Notebook on a minibinder for PurS from Microbacteriaceae

A methionine on a helix of the target, with acidic residues on the same helix and small and oily side chains on a strand nearby, is the most distinctive feature of this site. The target is phosphoribosylformylglycinamidine synthase subunit PurS from Microbacteriaceae, a protein of the purine biosynthesis pathway, and the sequence used here may be one domain of it. The binder is an 86-residue minibinder built from three helices. Every structure and every binding outcome below was computed, not measured in a laboratory, and whether any of these designs really binds is unknown.

Target sequence: MPTIVVQVMPKEELLDPQGKAVAGALARLGKSHFGDVRVGKRFEITTDREVSAELMEEVTGIADELLANGVIEDVISISVQGVELTDLEDDDESSIPLDTNEIPLTLPEGD
Starting binder sequence: SEKKEEKKLRILLKSLYQDILFFLSQIKDDDDEESEKIKEYYFNQAEDAKKRIINRLKDKDFRRARTVLVFIKVLLKQLEKKVKNQ

Predicted starting complex, target first:
């Protein structure tokens, strides 16, 4: 049974009282070399369905409607447990030719 | 920026889709019509996902595009396993 993971964080511009409380506790313990702390939610959703594009889109709707309060929170990621998207070009967009703006959208069809 | 994020996701899609095509070509054809059904299934799933991703990129909905890219990665892992086990 696959597990879909949804992570939700408070919006960056808003106060995070739980994170501030943790950061304050670290400072009182003499650990002031740690700065801001932010606290979010992780949802692990099991399903008896095979993962599909449709299922992933359905979970995106669930996250927006039920898992995050869109006024104060953002959905940061939606993924499948054990599956990682690997970045191919991590920080240097200048290393990619300027005009790679299209993917070949056709597969030669088998006859 | 939006332009950089879109370009990054298009490159990722291209890479993953090319890998899918590669592993589809590695499924042994001389085994029968069941191999053809497996290839058709995975190709159709990859095509549907690619279309969804492209549409989301056109709409600047990068989060939804990335979410469907997760599914493409799932397909790739399934294909890798099938090729490894044949």
């Amino acid at each position: 049974m696959p597990t879909i993971v949804v992570q939700v964080m408070p919006k960056e511009e808003l106060l995070d009282p739980q994170g501030k409380a943790v950061a304050g506790a670290l400072a009182r313990l003499g650990k002031s070399h740690f700065g801001d702390v932010r606290v979010g939610k992780r949802f692990e959703i099991t399903t008896d369905r095979e993962v599909s594009a449709e299922l992933m889109e359905e979970v995106t709707g669930i996250a927006d409607e039920l898992l995050a309060n869109g006024v104060i929170e953002d959905v940061i990621s939606i993924s499948v447990q054990g599956v990682e998207l690997t970045d191919l070009e991590d920080d240097d967009e200048s290393s990619i030719p300027l005009d790679t703006n299209e993917i070949p959208l056709t597969l030669p069809e088998g006859d | 920026s939006e332009k950089k994020e879109e370009k990054k996701l298009r490159i990722l899609l291209k890479s993953l889709y090319q890998d899918i095509l590669f592993f589809l070509s590695q499924i042994k054809d001389d085994d029968d019509e069941e191999s053809e059904k497996i290839k058709e299934y995975y190709f159709n799933q990859a095509e549907d996902a690619k279309k969804r991703i492209i549409n989301r990129l056109k709409d600047k909905d990068f989060r939804r595009a990335r979410t469907v890219l997760v599914f493409i990665k799932v397909l790739l892992k399934q294909l890798e396993k099938k090729v490894k086990n044949q």

In the starting model, helix 3 of the binder did much of the work. Its F71 lay against V51, S52 and A53 of the target, T67 reached M56 and I78, and R63 and R64 formed salt bridges with the acidic D64, R64 also pairing with E57. On helix 2, R52 and R56 paired with E57 as well. Helix 1 offered oily side chains to the target's loops, including L12 against L88. Mutations were tried on the working design, which changed only when a mutant was predicted to bind better.

The first mutant was I11K/K14Y/F71M, with two mutations on helix 1 and one on helix 3. It was predicted to bind about as well as the working design, which stayed as it was. I11 had rested on the target's I96, and K11 held nothing lasting. K14 had been free of the target, and Y14 only grazed L98. M71 kept F71's contacts with V51, S52 and A53 and added M56. Methionine is also large and oily, which may be why it could stand in for phenylalanine in this combination.

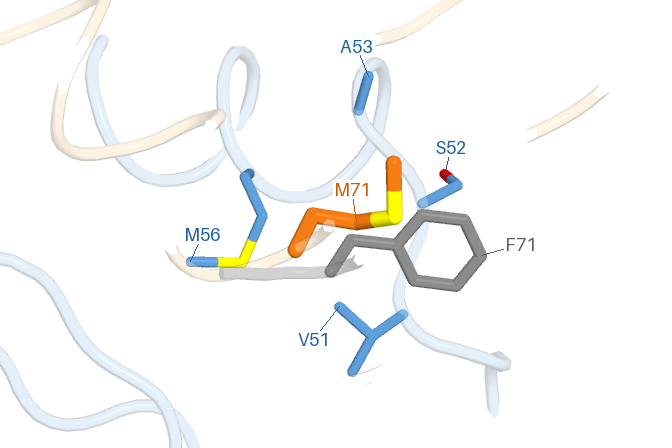
F71M in close-up, with the old side chain in gray, the new one in orange and target residues V51, S52, A53 and M56 in blue. Here and below, any dashes link polar atoms that lie close in one sampled model; the text follows the consensus of the predictions, so the two can differ.

Next came T67V/K77L, both on helix 3. This mutant was predicted to bind far better, and it became the working design. V67 kept T67's place against M56 and I78, while L77 gave up K77's side-chain hydrogen bond to the backbone of G82 and lay against V83 instead. Elsewhere, the binder's R66 gained a salt bridge with D87, and V70 let go of M56. Both mutations put an oily side chain beside oily target residues, a likely source of the gain, but the pair was tested together and the credit cannot be divided.

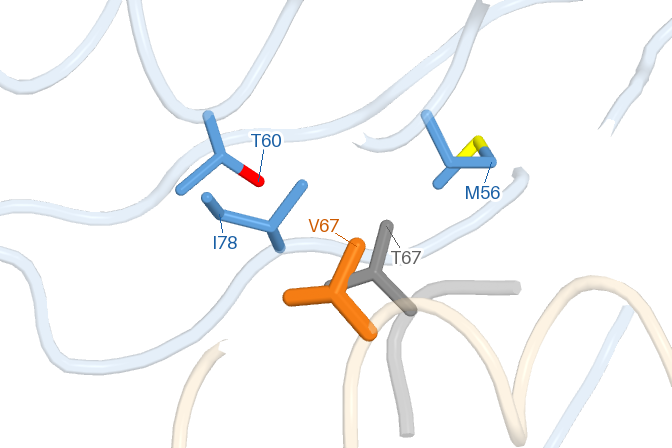
T67V in close-up, with target residues M56, T60 and I78.

K50R/R63E/K73G changed one residue on helix 2 and two on helix 3. The mutant was predicted to bind far worse, so the working design was kept. R63 had formed a salt bridge with D64; E63 touched T60 and brought a second negative charge close to D64. G73 kept only a faint brush with V83 and L85, where K73 had made fuller contact, and R50 grazed D99, T100 and I103. The salt bridge between R66 and D87 was also lost. Repulsion between E63 and D64 probably contributed.

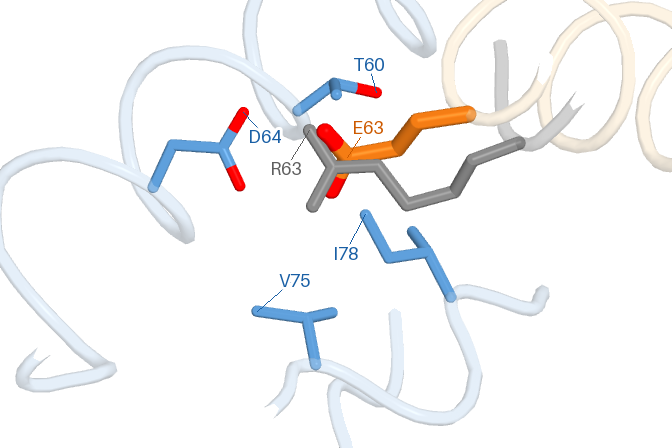
R63E in close-up, with target residues T60, D64, V75 and I78.

L16F/K51E paired a mutation on helix 1 with one on helix 2. It was expected to be a weaker binder, and the working design stood. F16 settled more fully on L85, which L16 had only skimmed, and residue 51 had no lasting contact with the target before or after. The binder shifted on the target, however, and R66 exchanged its salt bridge with D87 for contact with L85. The larger ring may have helped to push the binder out of place, although K51E was present too.

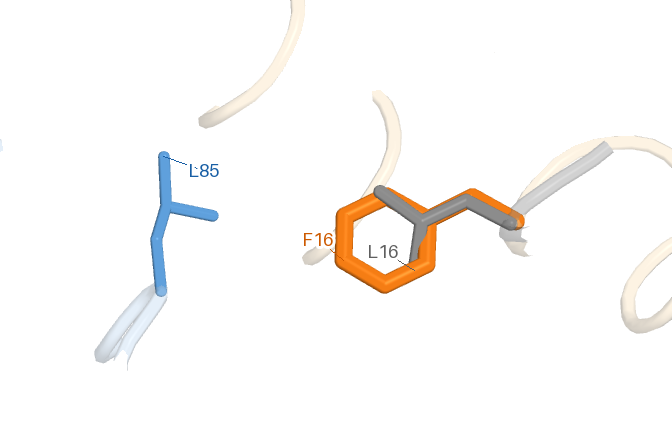
L16F in close-up, with the old binder laid onto the new pose and target residue L85 shown.

The following mutant, R63K/F71L, altered two helix 3 residues. A far weaker binder was predicted, and the working design did not change. R63 had been paired with D64, and F71 had covered V51, S52 and A53. The model gave no reliable placement for the mutant, so there are no trustworthy new contacts to read. Both replacements are conservative, lysine keeping the positive charge and leucine the oily character, and the contacts do not explain so large a drop.

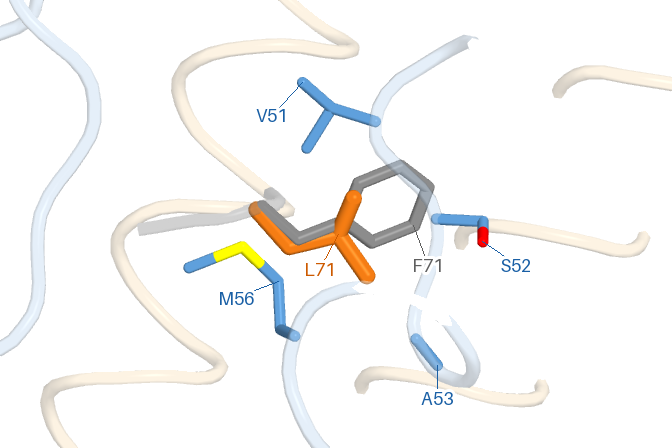
F71L in close-up, with target residues V51, S52, A53 and M56.

L13V/R63Y joined a helix 1 mutation to another change at position 63. It was predicted to bind worse, and the working design was retained. V13 lost the contact L13 had made with L98. Y63 touched T60, D64, V75 and I78 and formed a hydrogen bond to D64, yet it no longer supplied a positive charge. The binder shifted, and R66 lost its salt bridge with D87. A neutral tyrosine may not make up for a charged pairing with D64, though L13V may share the blame.

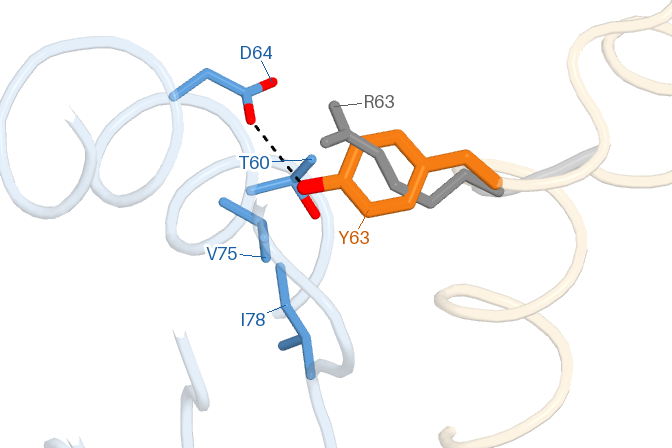
R63Y in close-up, with target residues T60, D64, V75 and I78.

R10L was a single mutation on helix 1. Binding was predicted to be worse, and the working design remained in place. R10 had only brushed L98, and L10 made no lasting contact at all. The binder moved on the target, with I11 now meeting L98 and L69 meeting L85. Those two new oily contacts did not rescue the mutant, and the contacts alone do not say why.

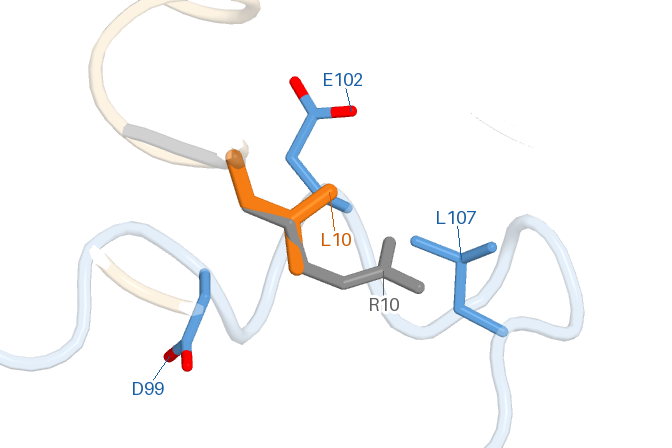
R10L in close-up, with the old binder laid onto the new pose and target residues D99, E102 and L107 shown.

F71Y/L77F placed a different aromatic residue at one helix 3 position and introduced one at another. The mutant was expected to be a far weaker binder and was not carried forward. Y71 kept the contacts with V51, S52 and A53, but F77 lost the hold that L77 had on V83. The binder shifted, bringing K14 against I103. Phenylalanine is bulkier than leucine and may have fitted poorly beside V83, while the added hydroxyl of Y71 could also have cost something.

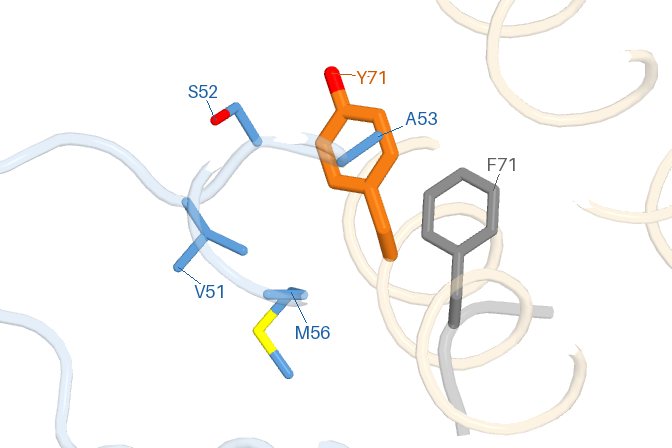
F71Y in close-up, with target residues V51, S52, A53 and M56.

R10V/K39I/E47A touched helix 1 once and helix 2 twice. It was predicted to bind about equally well, so the working design was left alone. All three original residues made only glancing contacts, R10 with L98, K39 with G110 and E47 with L105, and none of the replacements made a lasting one. K50 gained contact with I103. With so little at stake at these positions, a level result is unsurprising.

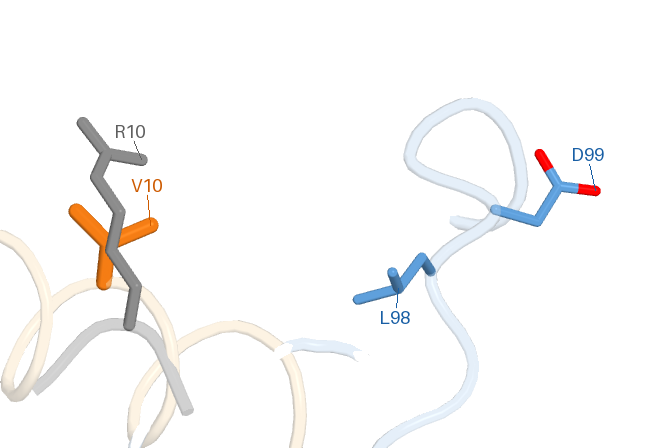
R10V in close-up, with target residues L98 and D99.

L24I/K51F combined a helix 1 mutation with one on helix 2. No real change in binding was predicted, and the working design stayed. L24 had skimmed L107 and I24 did not reach it; neither K51 nor F51 held the target. Leucine and isoleucine are close in size and oiliness, and position 51 seems to lie outside the interface.

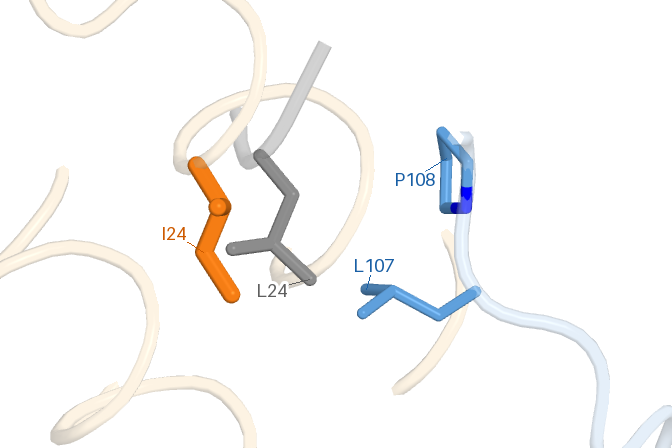
L24I in close-up, with target residues L107 and P108.

I54V/L77R was tried next, one mutation on helix 2 and one on helix 3. It was predicted to bind far worse, and the working design was kept. V54 gained contact with D99, where I54 had none. R77 left V83 and made a side-chain hydrogen bond to the backbone of G82, much as the starting K77 had done. L69 reached L85, but R66 lost its salt bridge with D87. Exchanging an oily side chain for a charged one near V83 probably hurt.

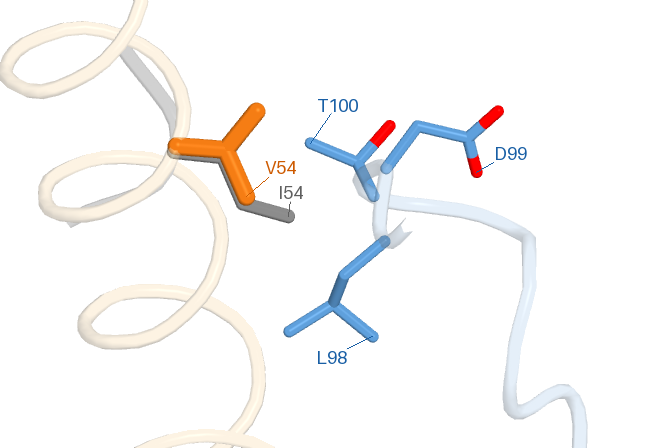
I54V in close-up, with target residues L98, D99 and T100.

K7P/L24F/R52M spread its mutations over helices 1 and 2. The mutant was predicted to bind worse, leaving the working design unchanged. K7 had formed a salt bridge with D90, and P7 touched nothing lastingly. M52 still lay against A53 and E57 but gave up R52's salt bridge with E57. F24 settled on L107, Y17 met L105 and V70 met M56. The new oily contacts apparently did not offset two lost charge pairings.

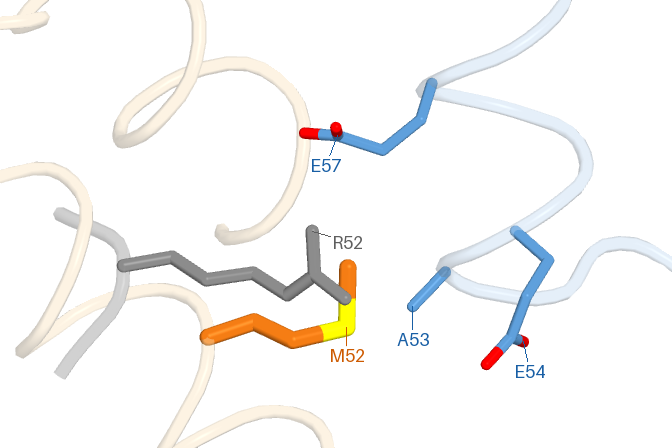
R52M in close-up, with target residues A53, E54 and E57.

I11L/S15T made two modest changes on helix 1. Predicted binding was about level, so the working design held its place. L11 kept the contact with L88 that I11 had, and T15 rested on the same leucine more firmly than S15. These replacements are similar in size and polarity to the originals, which fits a flat result.

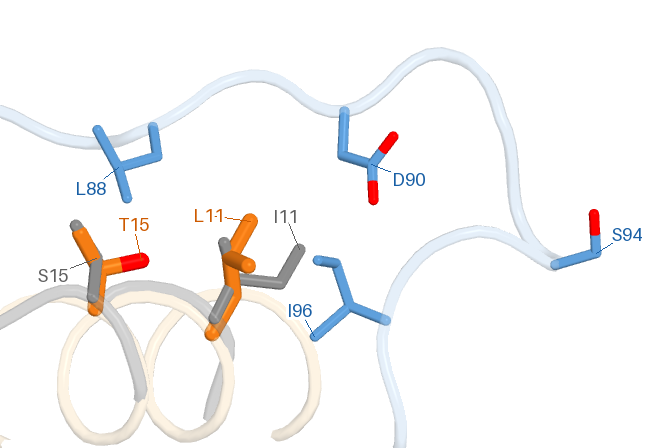
I11L and S15T in close-up, with target residues L88, D90, S94 and I96.

L12F/I54N/R64Y put one mutation on each helix. It was expected to be a far weaker binder, and the working design stayed. F12 kept L12's contacts with L85 and L88, and residue 54 held nothing before or after. Y64 touched E57 and T60 but lost R64's salt bridge with D64. The binder shifted, I11 came away from L88, and R66 lost D87. Removing a positive charge beside D64 likely mattered, though the mutations were not separated.

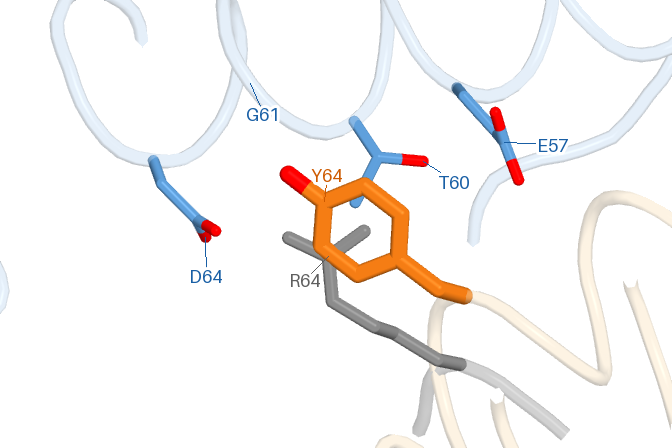
R64Y in close-up, with target residues E57, T60, G61 and D64.

I11R/L16Y/V70N introduced three polar side chains, two on helix 1 and one on helix 3. This mutant was predicted to bind better and became the new working design. R11 stayed against L88. Y16 formed side-chain hydrogen bonds to T86, both to its backbone and to its side chain, where L16 had only grazed L85. N70 gave up V70's contacts with V80 and L85 but stayed on S79 and formed side-chain hydrogen bonds to the backbone of V80 and V83. R52 met E54, and R66 and L69 met L85, while R66 lost its salt bridge with D87 and V74 left V51. The new hydrogen bonds plausibly account for the gain, but no single mutation can be credited.

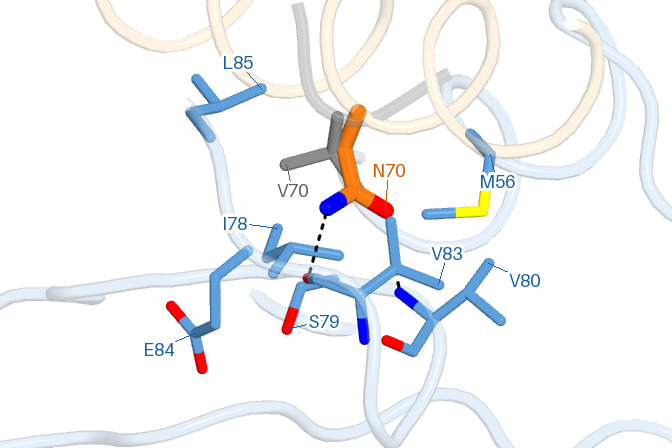
V70N in close-up, with target residues M56, I78, S79, V80, V83, E84 and L85.

L12Y/L13F changed two neighbors on helix 1. The mutant was predicted to bind worse, and the working design was retained. Y12 kept L88 and gained a side-chain hydrogen bond to the backbone of E89, but lost L85. Residue 13 had no lasting contact in either form. The binder shifted, breaking R11's contact with L88 and both of Y16's hydrogen bonds to T86, while N70 gained L85. One new hydrogen bond was probably poor exchange for those losses.

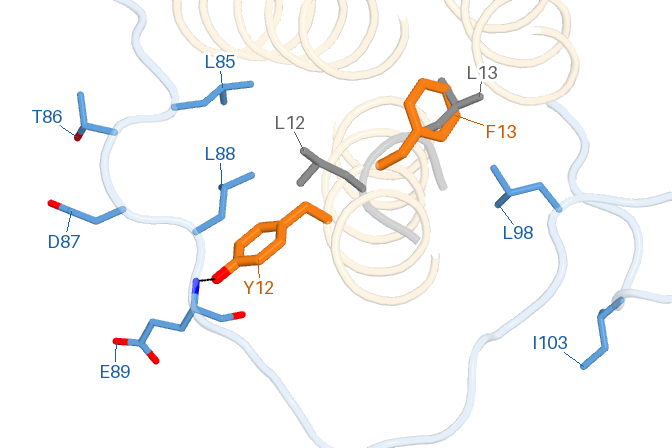
L12Y and L13F in close-up, with target residues L85, T86, D87, L88, E89, L98 and I103.

V68M was a lone mutation on helix 3. It was predicted to bind better and replaced the working design. V68 had touched only E57; M68 covered A53 as well. Around it, R52 formed a salt bridge with E54 and R64 formed one with E57, although the binder's D48 also came close to E54, an unfavorable pairing of like charges. Because the mutation was tested alone, the predicted gain belongs to it, and the longer oily side chain is a likely reason.

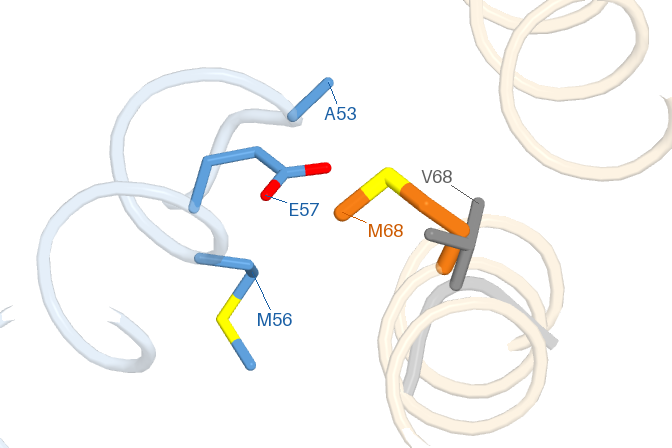
V68M in close-up, with target residues A53, M56 and E57.

R10Y/Y17W/M68N altered two helix 1 residues and returned to position 68. A weaker binder was predicted, and the working design was not replaced. R10 had by now formed a side-chain hydrogen bond to the backbone of N101; Y10 lay against P108 instead. W17 grazed I103 as Y17 had grazed L105. N68 barely reached A53 and E57, and R11 gained a side-chain hydrogen bond to the backbone of E89. The shorter, polar asparagine probably covered the target less well than methionine, but the loss cannot be pinned on one mutation.

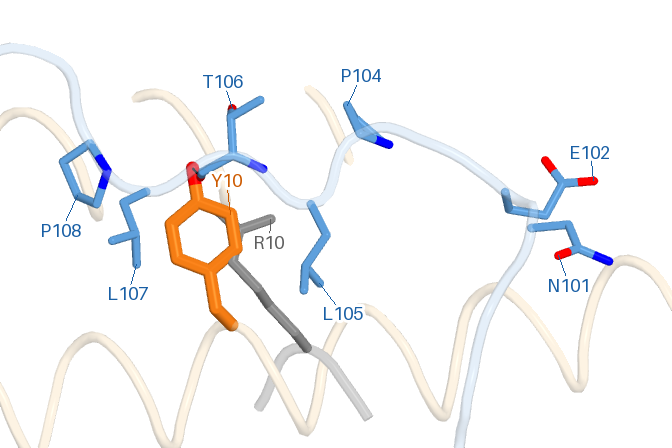
R10Y in close-up, with target residues N101, E102, P104, L105, T106, L107 and P108.

The overall best was the V68M mutant, which carries I11R, L16Y, T67V, V68M, V70N and K77L relative to the start. It was predicted to bind far better than the starting design, and its modeled interface was a confident one.

Final binder sequence: SEKKEEKKLRRLLKSYYQDILFFLSQIKDDDDEESEKIKEYYFNQAEDAKKRIINRLKDKDFRRARVMLNFIKVLLLQLEKKVKNQ

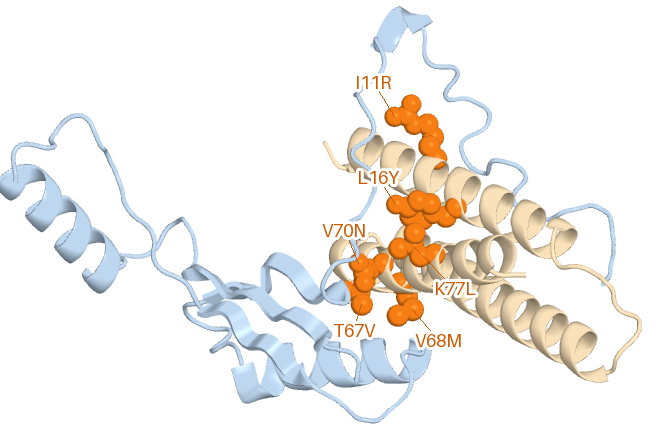
The whole final complex, with the target in pale blue, the binder in pale orange and the side chains that differ from the start as orange spheres.

For this target, the predictions favor a binder whose third helix carries most of the interface. Position 68 gives the clearest lesson, because V68M was tested alone: a long, oily side chain over A53 and E57 was favored. Valine at 67, against M56 and I78, and leucine at 77, against V83, arrived together in a far better mutant. Phenylalanine and arginine at 77 each appeared in far worse ones, so a mid-sized oily residue looks preferable there, though other mutations were always present.

The acidic patch of E54, E57 and D64 calls for positive charge. Arginines at 52, 56, 63 and 64 supply it in the final model, and every mutant that replaced R52, R63 or R64 was predicted to bind worse or far worse, always alongside other mutations. Glutamate facing D64 is best avoided, and even lysine at 63 came with a far weaker prediction. At 71, phenylalanine suits V51, S52 and A53. Methionine was tolerated in an early combination, while leucine and tyrosine appeared in far weaker mutants.

Where the target exposes backbone, polar side chains can pay. Tyrosine at 16, reaching T86, and asparagine at 70, reaching V80 and V83, came in together with a predicted gain, whereas phenylalanine at 16 accompanied a loss. Leucine at 12 is worth keeping against L85, T86 and L88, since both aromatic replacements were in weaker mutants. Position 10 is less settled: leucine alone was worse, yet valine in company was neutral. The salt bridge between R66 and D87 is not essential, as it was absent from a mutant predicted to bind better. Above all, the predictions favor matching oily side chains to oily patches and positive charge to acids, and avoiding changes that shift the whole binder to gain one local contact.